# Mutations in a minibinder against a DUF190 protein

The target was a DUF190 domain-containing protein from Pseudomonadota.

Target sequence: MNGYQLTFFTQQDRKHHSLPLAEWLLQEARRLGIHGATLLTAAEGYGHSGRIHSAHFFELADQPVEVTMALSEGEANAIFQRLRDENINVFYVKTPIEYGMSHDR

Starting binder sequence: GPVERITLESKITVFDEQGKVVRERVLPPITKRMTFEELLVEFKKVLKEGYEVFDEVLPERGDGKDYKVQVQITIFFDPEDN

The two are predicted to dock like this:
Amino acid sequence: MNGYQLTFFTQQDRKHHSLPLAEWLLQEARRLGIHGATLLTAAEGYGHSGRIHSAHFFELADQPVEVTMALSEGEANAIFQRLRDENINVFYVKTPIEYGMSHDR
Amino acid sequence: GPVERITLESKITVFDEQGKVVRERVLPPITKRMTFEELLVEFKKVLKEGYEVFDEVLPERGDGKDYKVQVQITIFFDPEDN
């Protein structure tokens, strides 16, 4: 199928109402019948001598979260319409792709 | 909320400053019927595991290097059988 790889870049503590935005995006993907999504989150730590307390600092820091999905043009349009309706401004990258199940080739 | 058959696959990777992998842990996949709320609970357990793996790499006395942990979680919403 032809479609898009769509990645949203947000933070773990960024919320839409009471829900983290990354979780809200997963909920919307599910509602659209998208078969799956990948979340990627990262944290940095400092291995400096005598810095045990510094390991706890990055546990408290706000963490970047990427939510990636493969979807049709119509599904992408639907997600962006939902973002507009909810007045959500989030950075994204949208890349044309071919996607599908390998047994369908 | 509605119950769905969901598969959750997780990988935790720790990189050094040069981007070299210094630790990797692939968690056992979870496939079961769960609500979205239950999925979020499983998601948070994976994040906690990621911090534990990261703490295993960060030396107590320090080596003067920065490390980065990456937690990758892939979620599949399986279609119901008909």

All structures and binding effects described here were computed rather than measured.

## Step 1: Y51E and I73Q

The starting binder, the initial reference, was mutated from Y to E at position 51 and I to Q at position 73. In its helix, Y51 had only grazed target Q12, A43, F58 and E59; in its fourth strand, I73 had formed a backbone hydrogen bond with target L39.

Computed binding went up, and this variant became the reference. Q73 kept the backbone bond, while E51 settled against target A55 to F58 and hydrogen-bonded to the backbone of H56, F57 and F58. A carboxylate plausibly suited exposed amides in this helical segment, although neither mutation was tested alone.

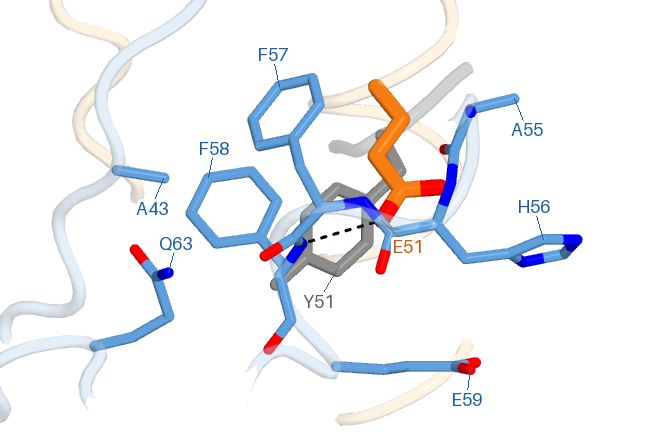
Y51E is shown near target A55, H56, F57 and F58, with the old side chain gray, the new one orange and target residues blue. Dashes in these pictures mark polar contacts in a single prediction; the text follows the consensus of the predictions, so the two can differ.

## Step 2: L58I and G64Q

L to I at position 58 was paired with G to Q at position 64. The binder's helical L58 had lightly touched target Y46 and G47, and its G64 backbone had bonded to target G47.

Computed binding stayed about level, and the reference was kept. I58 met target G47 and Q64 met target Y46, perhaps offsetting the backbone bonds to G47 lost from binder positions 63 and 64.

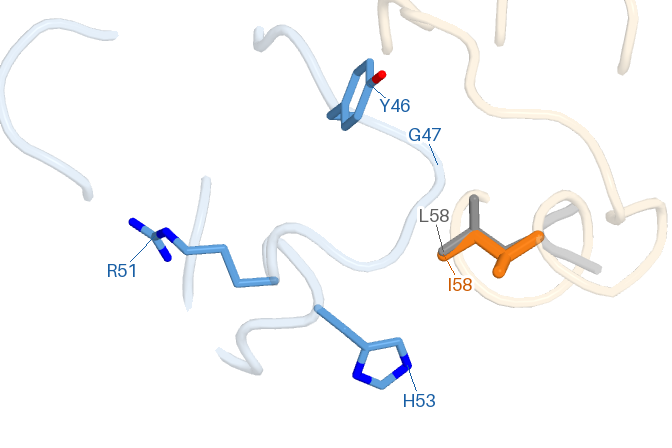
L58I is shown with target Y46 and G47.

## Step 3: V71K

V to K at position 71 replaced a strand residue that had touched target F58 and paired with the backbone of target T41.

The mutation was predicted to destabilize the complex and was dropped. K71 kept both interactions, but binder L47 lost target T41 and binder E51 lost target H56. A long, charged side chain probably fitted poorly beside the target's aromatic ring and disturbed its neighbors.

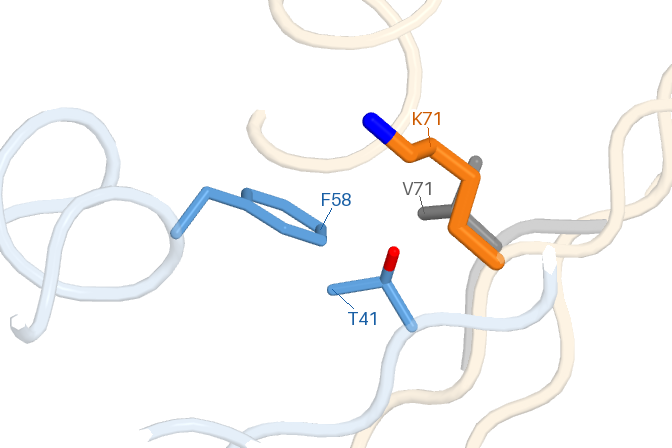
V71K is shown with target T41 and F58.

## Step 4: E51D

E to D at position 51 shortened the side chain that had bonded to the backbone of target H56 to F58.

Predicted binding changed little, so E51 remained. D51 bonded instead to the backbone of target F57 to E59, close to the like charge of E59. Either acid appeared able to engage this segment.

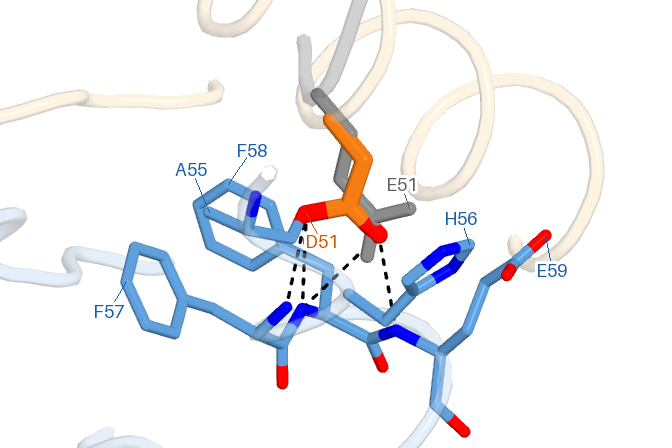
E51D is shown with target A55 to E59.

## Step 5: F54Y

F to Y at position 54 added a hydroxyl to a helix residue that had rested against target G45 and F57.

The complex was predicted to be about as stable, and the reference stood. Y54 retained those contacts and hydrogen-bonded to the backbone of target G45 and Y46. Binder D63 and G64 lost their bonds to target G47, possibly cancelling the gain.

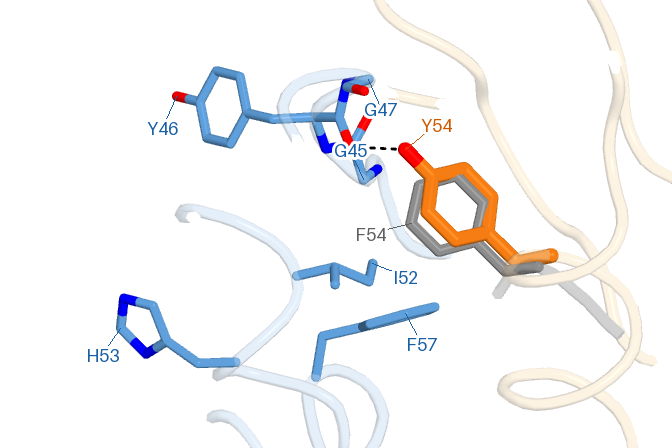
F54Y is shown with target G45, Y46, G47 and F57.

## Step 6: D63Y and G64Q

D to Y at position 63 and G to Q at position 64 altered the junction between a binder loop and the fourth strand. Both original residues had made backbone bonds to target G47.

Computed binding was largely unchanged, and neither mutation was kept. The new residues only skimmed the target, and binder K65 also lost its bond to G47. The contacts did not explain why these losses were tolerated.

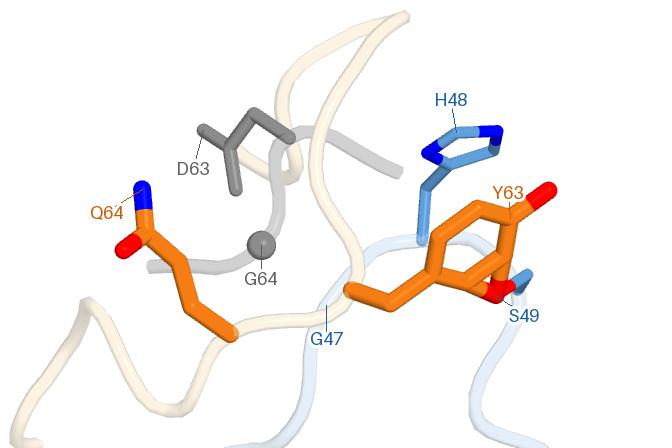
D63Y and G64Q are shown with target G47, H48 and S49.

## Step 7: K68I and F77D

The fourth strand received K to I at position 68 and F to D at position 77. K68 had touched target E44, while F77 had lain against target L26, R30, H35 and G36.

Predicted stability held roughly steady, leaving the reference in place. I68 still touched target E44. D77 kept the backbone pairing with target H35, added a hydrogen bond to it and formed a salt bridge with target R30. These polar interactions may have compensated for the missing ring, though I68 could also have contributed.

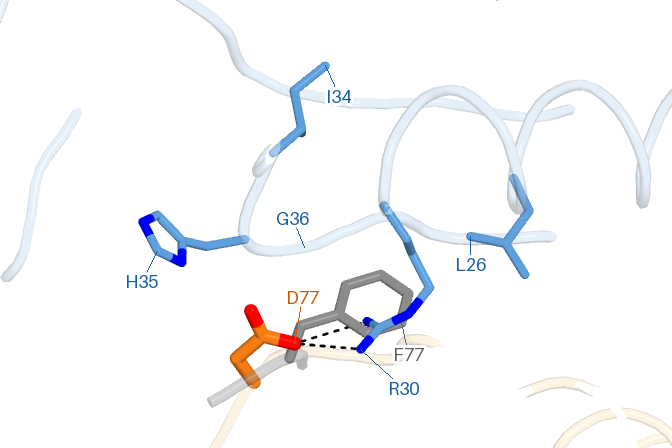
F77D is shown with target L26, R30 and H35.

## Step 8: F77V

F to V at position 77, made alone, removed the same ring from target L26, R30, H35 and G36.

Computed binding went down, and F77 was retained. V77 preserved only the backbone bond to target H35. Valine presumably offered neither the reach of phenylalanine nor the charge that had let aspartate engage target R30.

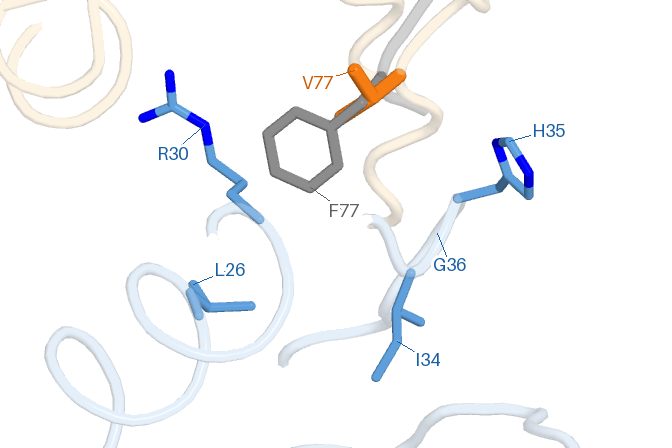
F77V is shown with target L26, R30, H35 and G36.

## Step 9: L47N and G50W

The binder helix was mutated from L to N at position 47 and G to W at position 50. L47 had contacted target T41 and F58, whereas G50 had scarcely reached F58.

The pair was predicted to destabilize the complex and was discarded. N47 made no lasting target contact, W50 only brushed target A55, and binder E51 lost its bonds to target H56 and F57. Lost hydrophobic contact, the bulk of tryptophan or both could have been responsible.

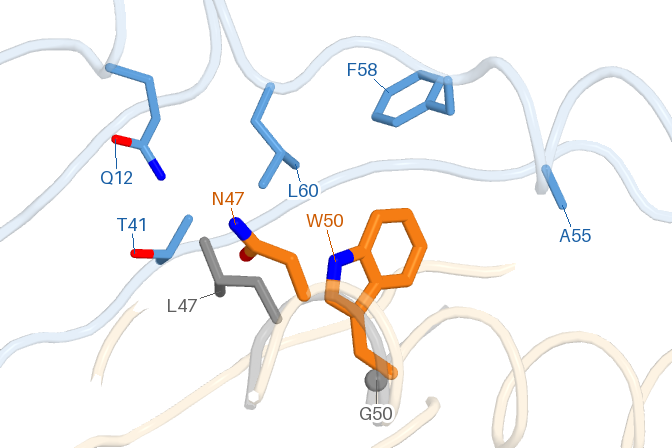
L47N and G50W are shown with target T41, A55 and F58.

## Step 10: F43Y

F to Y at position 43 changed a helix residue that had leaned against target L26 and L39.

This mutation was predicted to stabilize the complex and entered the reference. Y43 stayed against target L39, while binder K44 gained a salt bridge with target E23 and binder V69 gained contact with target A43. The hydroxyl showed no hydrogen bond to the target, so the benefit may have come from a shift in how the helix sat.

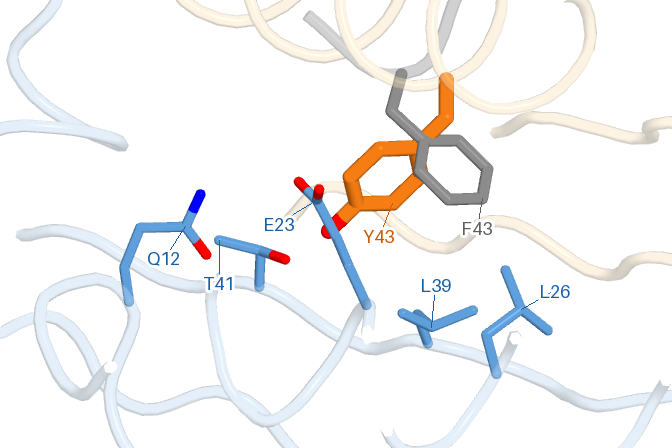
F43Y is shown with target E23, L26 and L39.

## Step 11: F36M and V71K

F to M at position 36 was combined with V to K at position 71. In the binder helix, F36 had covered target L26, Q27 and R30; V71 had adjoined target T41 and F58.

Computed binding fell, and the reference was unchanged. M36 reached the same partners, but K71 lost target F58, binder L47 lost target T41, and binder E51 lost its bonds to target F57 and F58. Lysine was the likelier cause, given its effect alone in step 3.

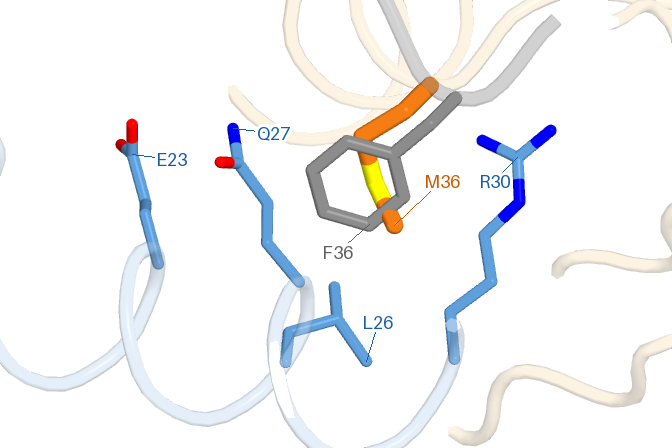
F36M is shown with target L26, Q27 and R30.

## Step 12: L47H and F77Q

This step introduced L to H at position 47 and F to Q at position 77. L47 had touched target T41 and F58, and F77 had touched target L26, R30 and H35.

Computed binding went down sharply, and both mutations were dropped. H47 retained its neighbors, but Q77 kept only the backbone bond to target H35. Like valine, glutamine lacked both the ring and a negative charge. A more polar residue at position 47 may have added to the cost, but the effects were not separated.

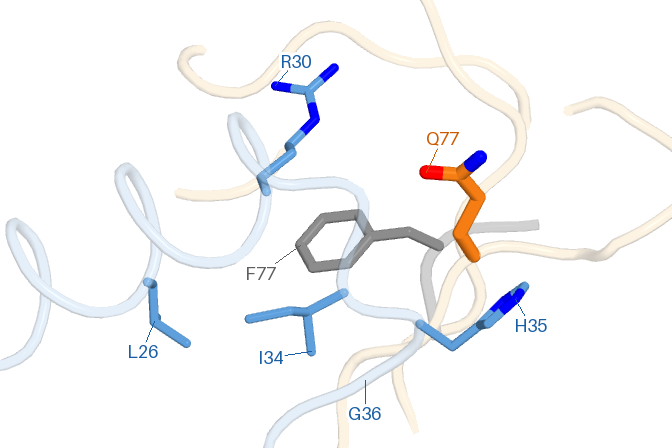
F77Q is shown with target L26, R30 and H35.

## Step 13: V69S

V to S at position 69 replaced a strand residue that had nestled against target A43, F57 and F58.

No clear change in binding was predicted, and V69 stayed. S69 lost the nonpolar contacts but kept its backbone bond to target A43. A new hydrogen bond from binder D55 to target S54 may have compensated.

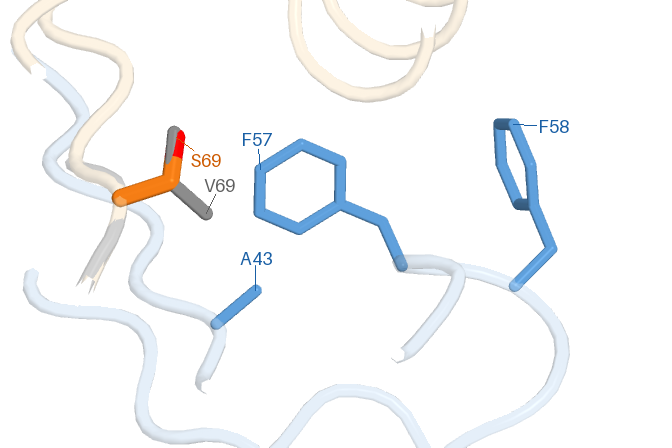
V69S is shown with target A43, F57 and F58.

## Step 14: F76E

F to E at position 76 altered a strand residue that had made only glancing contact with target H35 and G36.

Computed binding remained similar, and the mutation was not adopted. E76 was equally peripheral, suggesting that this side chain contributed little to the interface.

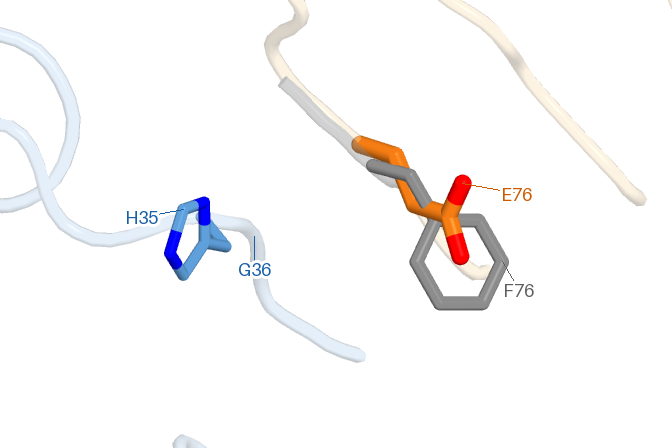
F76E is shown with target H35 and G36.

## Step 15: I6V

I to V at position 6 trimmed a residue in the binder's first strand that had no persistent target contact.

The predicted effect was roughly neutral, so the reference stood. V6 also stayed clear of the target, which probably explained the tolerance. Elsewhere, binder K44 lost its salt bridge to target E23, and the binder G64 backbone gained a bond to target H48.

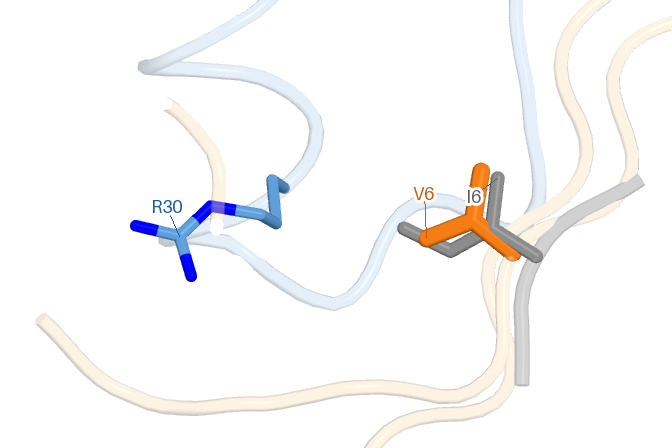
I6V is shown with target R30.

## Step 16: G62N and D66K

G to N at position 62 accompanied D to K at position 66. In a binder loop, G62 had grazed target G47 to G50; in the fourth strand, D66 had touched target Y46.

Computed binding rose, and both mutations were carried forward. N62 lay against target H48 and S49 and hydrogen-bonded to the S49 backbone. K66 kept target Y46 and formed a salt bridge with target E44, while binder L58 gained contact with target G45, Y46 and H48. Closer loop contact and complementary charge were both plausible causes, but neither was isolated.

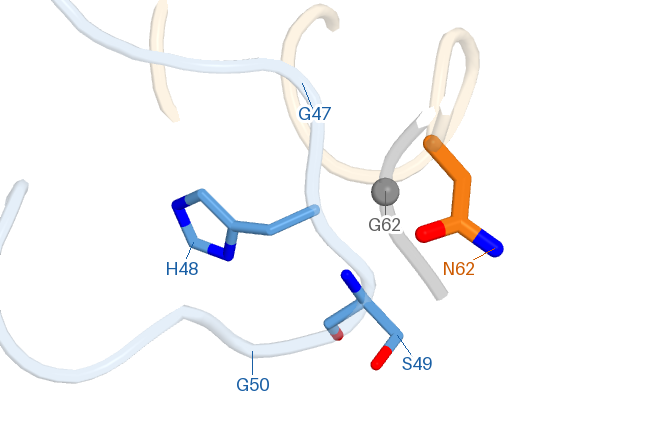
G62N is shown with target G47, H48, S49 and G50.

## F43Y, Y51E, G62N, D66K and I73Q together

The variant from step 16 ranked best overall, with computed binding far above that of the start and a confidently predicted interface.

Final binder sequence: GPVERITLESKITVFDEQGKVVRERVLPPITKRMTFEELLVEYKKVLKEGEEVFDEVLPERNDGKKYKVQVQQTIFFDPEDN

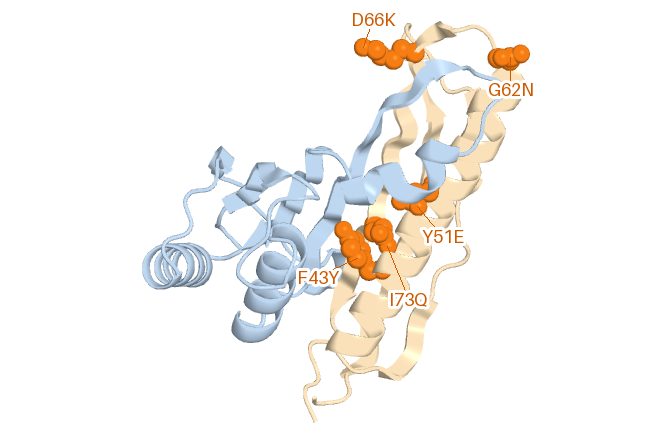
The final complex is shown with the target pale blue, the binder pale orange and side chains that differ from the start as orange spheres.

The predictions favored a binder whose fourth strand paired, backbone to backbone, along target H35 to G47, with a helix supplying side chains alongside. That helix carried phenylalanine at position 36 against target L26 and R30, tyrosine at 43 against target L39, leucine at 47 against target T41, and an aromatic ring at 54 against target G45 and F57. Either acid at position 51 suited the target backbone around F57 and F58.

Elsewhere on the binder, the models favored compact, nonpolar valine at position 71 and phenylalanine at 77, where aspartate was tolerated in a paired mutation. Asparagine at 62 and lysine at 66 were favored together, facing target S49 and E44. The predictions argued against lysine at 71, valine at 77, and the combinations that placed a polar residue at 47 with either tryptophan at 50 or glutamine at 77.